# Antibody recognition of NrdH-redoxin

The target was NrdH-redoxin from Hahellaceae.

Target sequence: MKKLCFIVLAIVAYQHWDTVQELLRPPPAMAADPGEVILFATSWCGYCAQTRSLLEREGIDYLEYDIETSAEGLEKFKALGGRGVPVLQVDNSVVYGYSERKMKALLFQ

Starting antibody Fv, with heavy chain (HC) and light chain (LC) each numbered sequentially: VH: EVQLVESGGGLVQPGGSLRLSCAASGYTFSDYFIHWVRQAPGKGLEWVGMIYIFDGYTRFNPNFKDRFTISADTSKNTAYLQMNSLRAEDTAVYYCATSKTYTRALDYWGQGTLVTVSS VL: DIQMTQSPSSLSASVGDRVTITCKSSQSIYSFVYGKDALAWYQQKPGKAPKLLIYWASNLQSGVPSRFSGSGSGTDFTLTISSLQPEDFATYYCQQGLKLPATFGQGTKVEIK

Co-folded model of the target and the binder:
């Protein structure tokens, strides 16, 4: 009885392998929650480049404000208490400056 | 002092490919951008793109993104410009240059390498 | 893209002359973060790479003679050579660094009269 149940479950998992893989894949931090990941940056910033690399490598969708060219971006940046770039907002939480550890902690809670 | 040496230029037929190298020496600790800038004979300067050496993140002038790629080998302190589907109008001296994040300017330049695209 | 337009395209001058080159951007190149205009000036001699003279519109690069100065703001910028020397006969370029792609003026050739 138990051996037959395992065989049937294995056959069903094989037949639906794409679905099983999708269920096991961790959700991206941003794709389920629009506007949840926002990067405040500038074009020539090394730590901003590292942040973009992290987000893109992990497949995270994000909105970016260039605070040197966007008045709206600068206003939001100041409202978050931003003083230097990068600033990464994830939901209601903010990472000031580059920290892969802190950024990943928020992105993959 | 940072020094930059371009290499890999030469004569190539239209439709051909060429890979340029930019070897940085001196004080580069992967926290610089390397830029590629070209200059056609008797013409002005055109920005091609840049790479952040630390992690290989790139930005391109949209005019080149489908034909050119920029990469780096951090262990060799070297950036590369891969040029494909070359046209006669790509004939130029190709410079590499460095920038720091603050200055918004290209502070050290190599001497350039000539690329000639001709039948 | 931000267009950079230099004036004049060329000029003739004598040693000791005051030389003024202008550069105009198609839109503001002011950085809200740094409170400065992202403008650089370069000197290029024939067969040589460009050399940085000025960044942030008015900051003199280390090792550049004090006869070179930059001024202007917003969209209108000026490179001034207060007393032209024989080694200053070259082509000069402005460049904006606010928005990618970085863009250059077409150049101003300074020739001996």
């Amino acid at each position: 009885m138990k051996k037959l149940c395992f065989i049937v479950l294995a056959i069903v998992a094989y037949q639906h392998w794409d679905t099983v893989q999708e269920l096991l894949r961790p959700p991206p931090a941003m794709a389920a929650d629009p506007g949840e990941v926002i990067l405040f940056a500038t074009s020539w910033c090394g730590y901003c480049a590292q942040t973009r690399s992290l987000l893109e490598r992990e497949g995270i969708d994000y909105l970016e404000y260039d605070i040197e060219t966007s008045a709206e971006g600068l206003e939001k940046f100041k409202a978050l208490g931003g003083r230097g770039v990068p600033v990464l907002q994830v939901d209601n939480s903010v990472v000031y400056g580059y920290s892969e550890r802190k950024m990943k902690a928020l992105l993959f809670q | 002092e940072v020094q930059l040496v371009e290499s890999g230029g030469g004569l190539v037929q239209p439709g051909g490919s060429l890979r340029l190298s930019c070897a940085a020496s001196g004080y580069t600790f992967s926290d610089y951008f390397i830029h590629w800038v070209r200059q056609a004979p008797g013409k002005g300067l055109e920005w091609v793109g840049m790479i952040y050496i630390f992690d290989g993140y790139t930005r391109f002038n949209p005019n080149f993104k489908d034909r050119f790629t920029i990469s780096a080998d951090t262990s060799k302190n070297t950036a590369y410009l891969q040029m494909n589907s070359l046209r006669a109008e790509d004939t130029a001296v190709y410079y590499c240059a460095t920038s720091k994040t603050y200055t918004r300017a290209l502070d050290y330049w190599g001497q350039g390498t000539l690329v000639t695209v001709s039948s | 893209d931000i267009q950079m337009t230099q004036s004049p395209s060329s000029l003739s001058a004598s040693v000791g002359d005051r030389v003024t080159i202008t550069c105009k951007s198609s839109q503001s190149i002011y950085s809200f973060v740094y409170g400065k205009d992202a403008l650089a000036w370069y000197q290029q001699k024939p067969g040589k790479a460009p050399k940085l003279l000025i960044y942030w519109a008015s900051n003199l690069q280390s090792g550049v003679p004090s006869r070179f100065s930059g001024s202007g703001s917003g969209t209108d910028f000026t490179l001034t050579i207060s007393s032209l020397q024989p080694e200053d006969f070259a082509t000069y370029y402005c460049q904006q660094g606010l928005k990618l792609p970085a863009t250059f003026g077409q150049g101003t050739k300074v020739e001996i009269k």

All structures and binding effects described here came from computation, and none was measured.

## The light-chain loops

The first trial combined LC Phe32Ile/Leu100Thr. LC Phe32, in CDR-L1, had rested against the target's Leu74, and LC Leu100, in CDR-L3, against its Ser43 and Trp44. With these mutations, the binder was predicted to hold the target far less tightly than the starting design, which remained the baseline. No reliable bound arrangement emerged. Two nonpolar contacts may have suffered together, but neither mutation could be blamed alone.

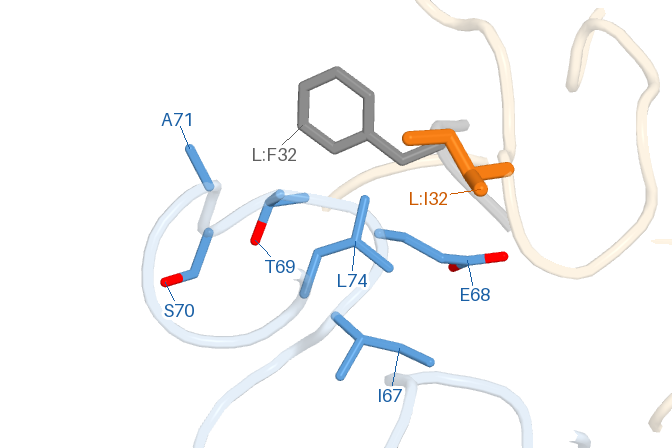
LC Phe32Ile is shown near target Glu68, Ala71 and Leu74, with the old side chain gray, the new one orange and target residues blue. Dashes in these pictures mark polar contacts in a single prediction; a bond that most other predictions lack is treated as absent in the text.

LC Leu98Tyr changed a CDR-L3 residue that lay against the target's Glu68. The variant performed worse than the baseline in the predictions and was dropped. Its placement on the target was uncertain, so poor accommodation of the larger, stiffer ring was only a possible explanation.

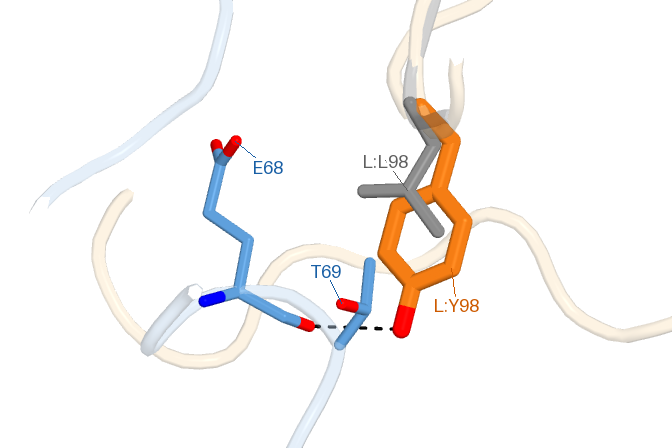
LC Leu98Tyr is shown with target Glu68 and Thr69.

## CDR-H1 and the edges of the site

HC Phe33Arg replaced a CDR-H1 ring that covered the target's Trp44, Cys45 and Gly46. Predicted affinity was far lower, and the baseline stood. The complex could not be modelled with confidence. Arginine's broad, charged guanidinium group may have been hard to fit against this largely nonpolar patch.

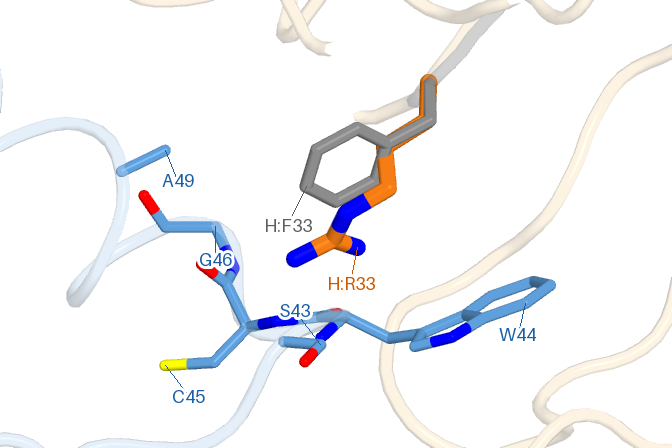
HC Phe33Arg, overlaid on the earlier design's pose, is shown with target Trp44, Cys45 and Gly46.

The next trial paired HC Thr101Ala with LC Phe32Tyr. The CDR-H3 threonine had touched the target's Cys45 and Gly46, and the phenylalanine its Leu74. The computed strength of binding persisted, and the pair was not adopted. HC Ala101 only grazed target residues 44 to 46, while LC Tyr32 kept the Leu74 contact. Both changes seemed tolerable, although opposing effects could have cancelled.

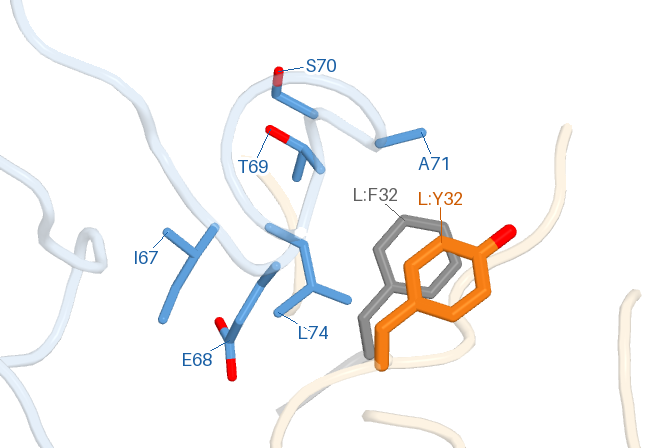
LC Phe32Tyr is shown beside target Ile67 to Ala71 and Leu74.

HC Asp31Gly removed a CDR-H1 side chain that had no steady contact with the target. Computation placed the variant level with the baseline, which was retained. Glycine made no lasting contact either, suggesting that the aspartate had contributed little.

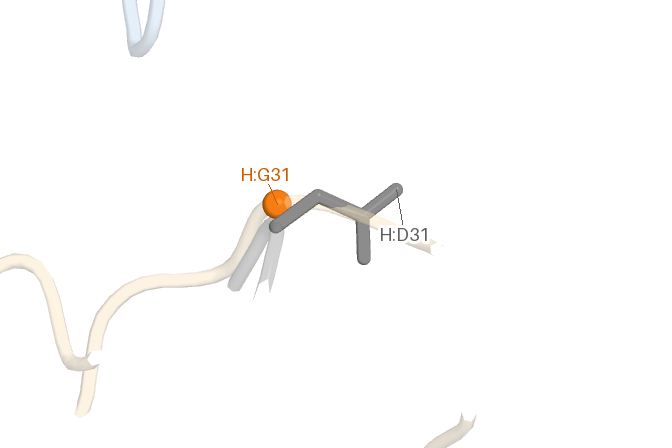
HC Asp31Gly is shown with no target residue near enough to be drawn.

## The Ala49 helix and the Ile67 patch

HC Tyr57His was tried together with LC Val33Phe. The CDR-H2 tyrosine had lain against the target's Ala49 and Arg52, and the CDR-L1 valine against its Ile67 and Glu68. Predicted recognition was better, and this variant became the baseline.

HC His57 preserved the packing and added a hydrogen bond to target Glu56, while LC Phe33 reached beyond valine's partners to target Phe77. Elsewhere, HC Thr101 bonded to the backbone of target Gly46, and LC Phe32 traded target Leu74 for Ser70 and a backbone hydrogen bond with Glu68. LC Leu100 lost touch with target Trp44. The added polar bonds and wider nonpolar coverage were both plausible contributors, and this trial did not separate them.

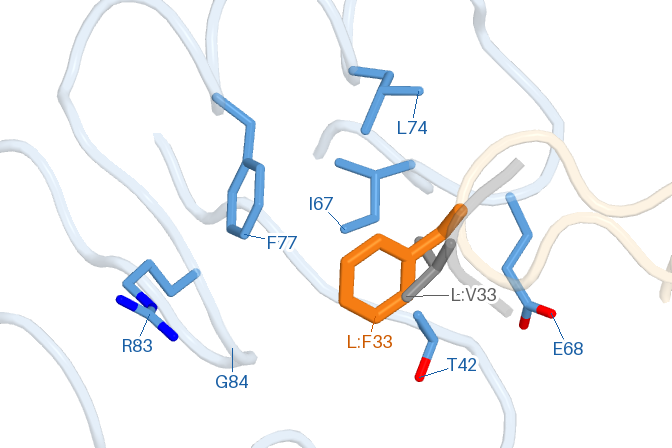
LC Val33Phe is shown among target residues including Ile67, Glu68, Leu74 and Phe77.

HC Tyr52Arg altered a CDR-H2 ring lying on the target helix at Gly46, Ala49 and Gln50. With arginine there, the binder was expected to bind far less tightly, and the mutation was discarded. No dependable pose was found. The small glycine and alanine probably offered a shallow surface better suited to a flat ring than to a long, charged chain.

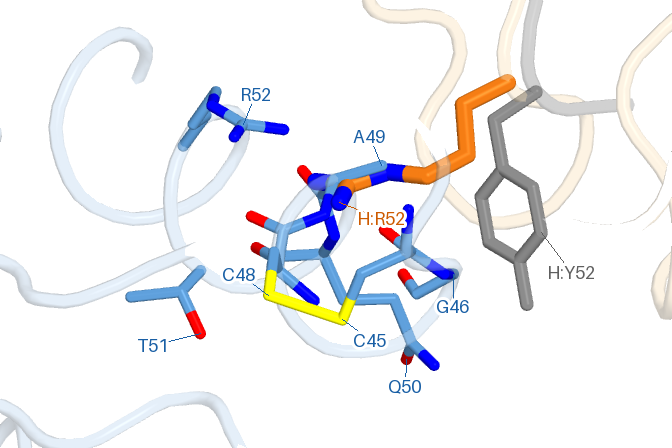
HC Tyr52Arg, overlaid on the earlier design's pose, is shown with target Gly46, Ala49, Gln50 and Arg52.

HC Tyr52His addressed the same ring and the same three target residues. This variant performed on par with the baseline in the calculations and was not carried forward. Histidine kept all three contacts, consistent with a preference for an aromatic ring. HC Asp55 gained a bond to the backbone of target Gln50 and LC Leu100 regained Trp44, but HC His57 lost its bond to Glu56.

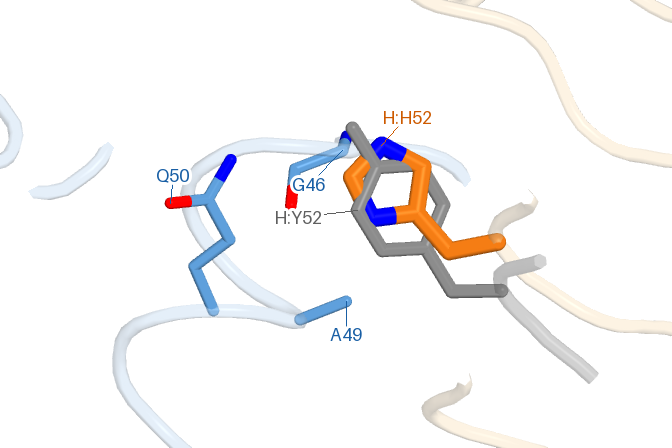
HC Tyr52His is shown with target Gly46, Ala49 and Gln50.

HC Asp31Leu/Tyr52Arg was then combined with LC Gly97Ser. In the baseline, HC Asp31 just brushed the target's Gly46, HC Tyr52 covered the helix, and the backbone of LC Gly97 hydrogen-bonded to target Trp44. Modelled affinity was far lower, no trustworthy complex emerged, and the set was rejected. HC Tyr52Arg had been very damaging alone and could have accounted for this, leaving the other two mutations unjudged.

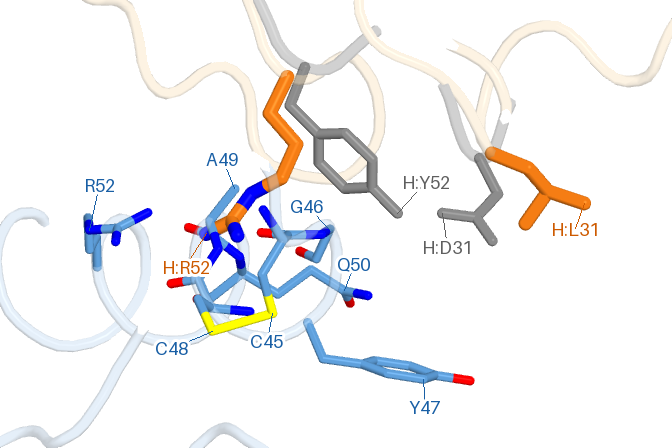
HC Asp31Leu/Tyr52Arg, overlaid on the earlier design's pose, is shown with target Cys45 to Gln50 and Arg52.

## Trp44 and the Glu68 loop

HC Phe33Lys replaced the ring that now touched the target's Trp44, Cys45, Gly46 and Ala49. The predicted strength of binding held roughly steady, and the baseline was unchanged. Lysine scarcely reached Trp44, and the contacts of CDR-H2 shifted. HC Tyr52 moved from target Gln50 to Cys45, HC Phe54 met Tyr47, HC Asp55 exchanged Ser53 for Gln50, and HC His57 left Arg52. This adjustment may have compensated for the missing ring. Positive charge alone therefore seemed not to explain the earlier arginine result, although that trial had used a different baseline.

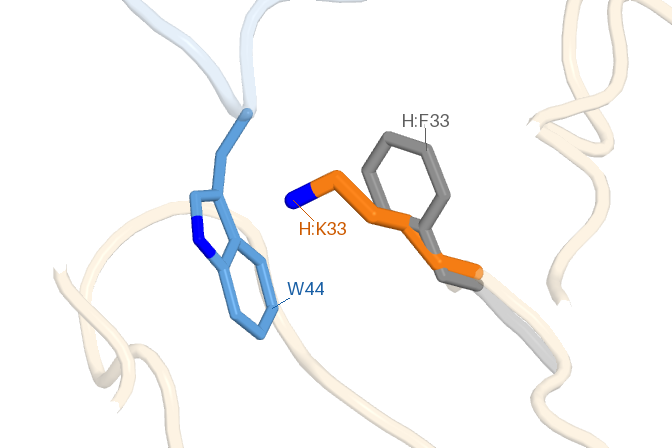
HC Phe33Lys is shown with target Trp44, with the old binder overlaid on the new pose.

LC Phe32Leu changed a residue that lay along the target from Glu68 to Ala71 and shared a backbone hydrogen bond with Glu68. Computation placed the variant above the baseline, and the leucine was carried forward. It kept the bond and all of that packing except Ser70, while HC Thr101 lost a contact with target Trp44. These contacts did not explain the gain, though a smaller side chain may have fitted the loop more easily. The earlier isoleucine, which branches closer to the backbone, had been tested only alongside another mutation.

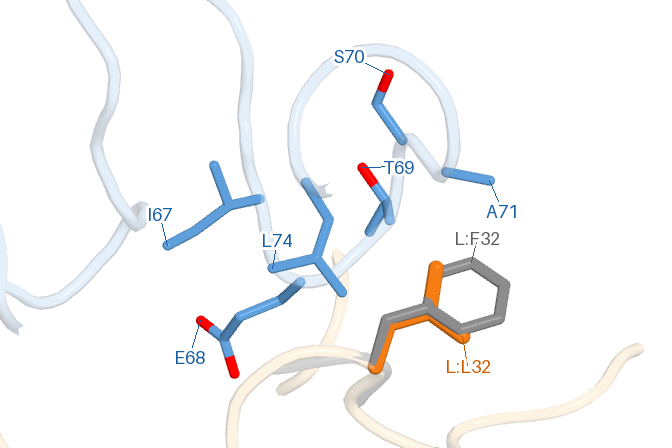
LC Phe32Leu is shown beside target Ile67 to Ala71 and Leu74.

HC Ser99Met lengthened a small CDR-H3 side chain that abutted the target's Trp44. Predicted recognition was poorer, so serine stayed. The methionine still touched Trp44, HC Met50 joined it, and HC Tyr52 bonded to target Gln50. However, HC Leu106 lost Trp44 and HC Thr101 lost Cys45. The added bulk probably displaced neighbours in an already filled pocket.

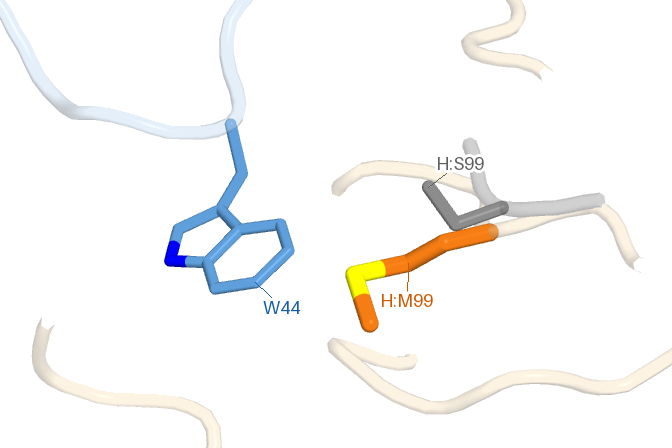
HC Ser99Met is shown with target Trp44.

## Polar contacts and their nonpolar neighbours

HC Asp55Gly/Tyr102Asp was tried with LC Ser31Gly. HC Asp55 had touched the target's Gln50 and hydrogen-bonded to Ser53, HC Tyr102 in CDR-H3 had no steady partner, and LC Ser31 had packed against and bonded to target Glu68. With these mutations, the binder was predicted to bind more tightly, and all three entered the baseline.

HC Gly55 bonded to target Ser53 through its backbone. HC Asp102 hydrogen-bonded to target Thr42, paired backbones with Trp44 and touched Cys45. LC Gly31 had little contact with target Glu68, but LC Leu32 and LC Phe33 gained backbone hydrogen bonds to it, and LC Phe33 also reached Leu74. The glycines may have let their loops settle closer while the aspartate anchored CDR-H3, but no mutation could be credited individually.

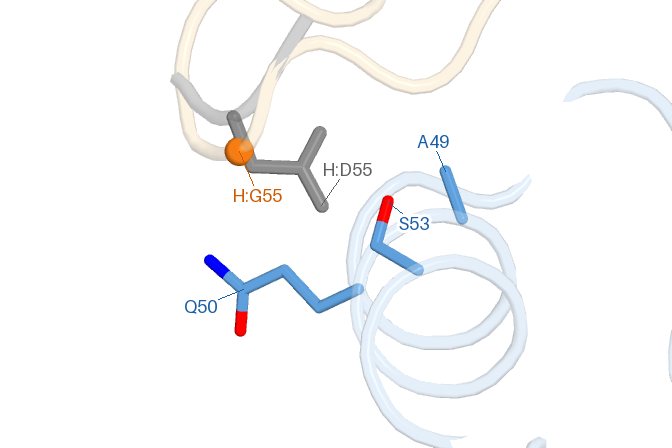
HC Asp55Gly is shown with target Ala49, Gln50 and Ser53.

HC Arg104His replaced a CDR-H3 residue that hydrogen-bonded to the target's Ser43, lay against Trp44 and formed a salt bridge with Glu68. The variant was computed to perform on par with the baseline, and arginine was retained. Histidine kept only the Trp44 contact, and HC Thr101 lost target Cys45. The salt bridge apparently added little, perhaps because its charges had to shed water to form it.

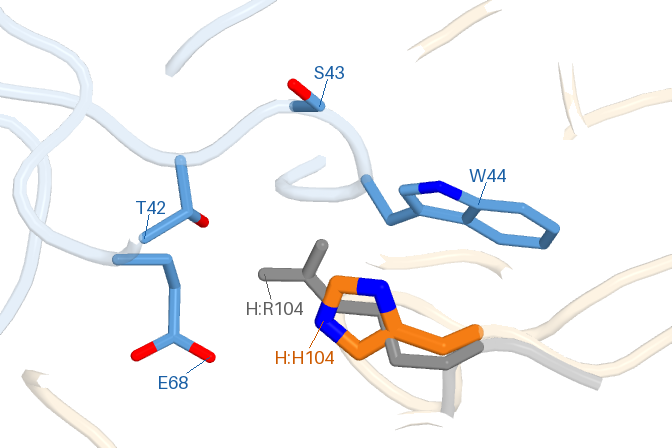
HC Arg104His is shown with target Thr42, Ser43, Trp44 and Glu68.

LC Phe33Val restored the starting residue where the ring touched the target's Ile67, Glu68, Leu74 and Phe77. Predicted affinity was far lower, and phenylalanine stayed. Valine kept Ile67, Glu68 and the backbone bond to Glu68 but missed Leu74 and Phe77, and LC Tyr34 lost its packing on Glu68. This single change showed that the ring mattered in this background, probably by spanning the whole nonpolar patch.

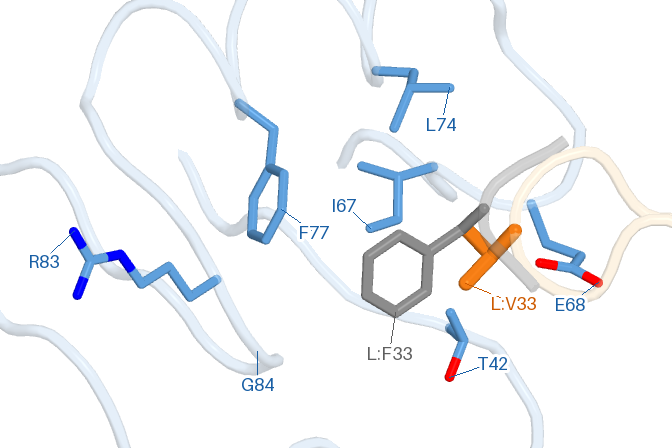
LC Phe33Val is shown among target residues including Ile67, Glu68, Leu74 and Phe77.

HC His57Glu replaced the residue that lay against the target's Ala49 and Arg52 and bonded to Glu56. The expected strength of binding persisted, and the mutation was not adopted. Glutamate formed a salt bridge with Arg52 and a backbone bond with Ala49, but sat near the like charge of Glu56. HC Phe54 gained a backbone bond to target Gln50, while HC Phe33 and HC Tyr52 lost Ala49 and HC Gly55 lost Ser53. Gains and losses probably cancelled.

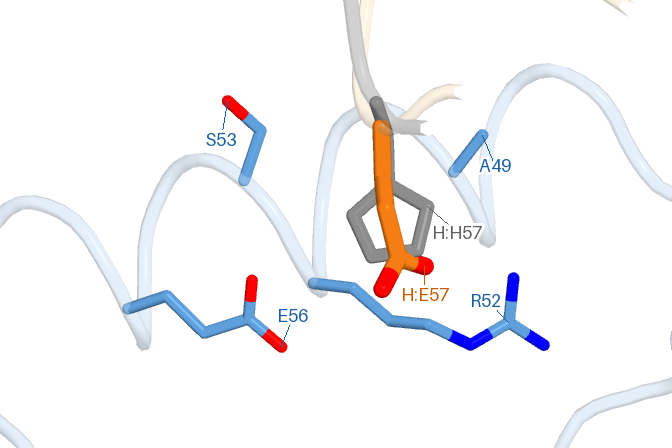
HC His57Glu is shown with target Ala49, Arg52, Ser53 and Glu56.

## What the target asked of a binder

The best design carried HC Asp55Gly/Tyr57His/Tyr102Asp and LC Ser31Gly/Phe32Leu/Val33Phe. It was predicted to bind far better than the starting design, with a confidently modelled interface.

Final sequence: VH: EVQLVESGGGLVQPGGSLRLSCAASGYTFSDYFIHWVRQAPGKGLEWVGMIYIFGGHTRFNPNFKDRFTISADTSKNTAYLQMNSLRAEDTAVYYCATSKTDTRALDYWGQGTLVTVSS VL: DIQMTQSPSSLSASVGDRVTITCKSSQSIYGLFYGKDALAWYQQKPGKAPKLLIYWASNLQSGVPSRFSGSGSGTDFTLTISSLQPEDFATYYCQQGLKLPATFGQGTKVEIK

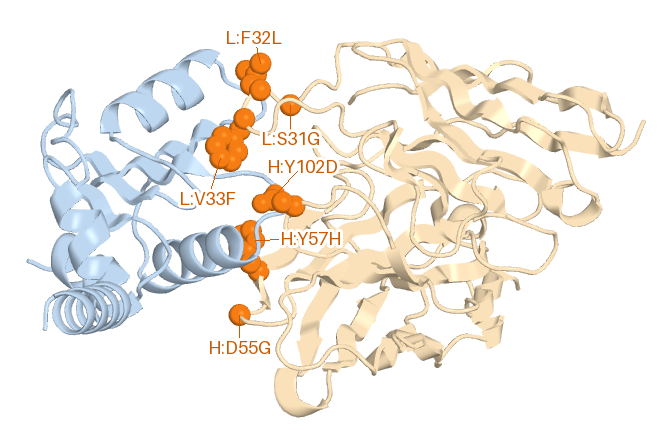
The final complex is shown with the target pale blue, the binder pale orange and the side chains that differ from the start as orange spheres.

The predictions favored a close enclosure of target Trp44, formed by HC Phe33, His35, Ser99, Arg104 and Leu106 together with LC Gly97 and Leu100. They favored a large nonpolar ring at LC 33 across target Ile67, Leu74 and Phe77, leucine beside it at LC 32, and a ring, tyrosine or histidine, at HC 52 over target Gly46 and Ala49.

Much of the favored polar contact ran through backbones, notably from CDR-L1 to target Glu68. Glycines at HC 55 and LC 31 with aspartate at HC 102 were favored as a set. Histidine at HC 57 suited the site between target Arg52 and Glu56, and neither adding a salt bridge there nor removing one at HC 104 changed predicted binding appreciably.

The predictions disfavored arginine at HC 33 or HC 52, the bulk of methionine at HC 99 or tyrosine at LC 98, the LC Phe32Ile/Leu100Thr pair, and shortening LC 33 to valine.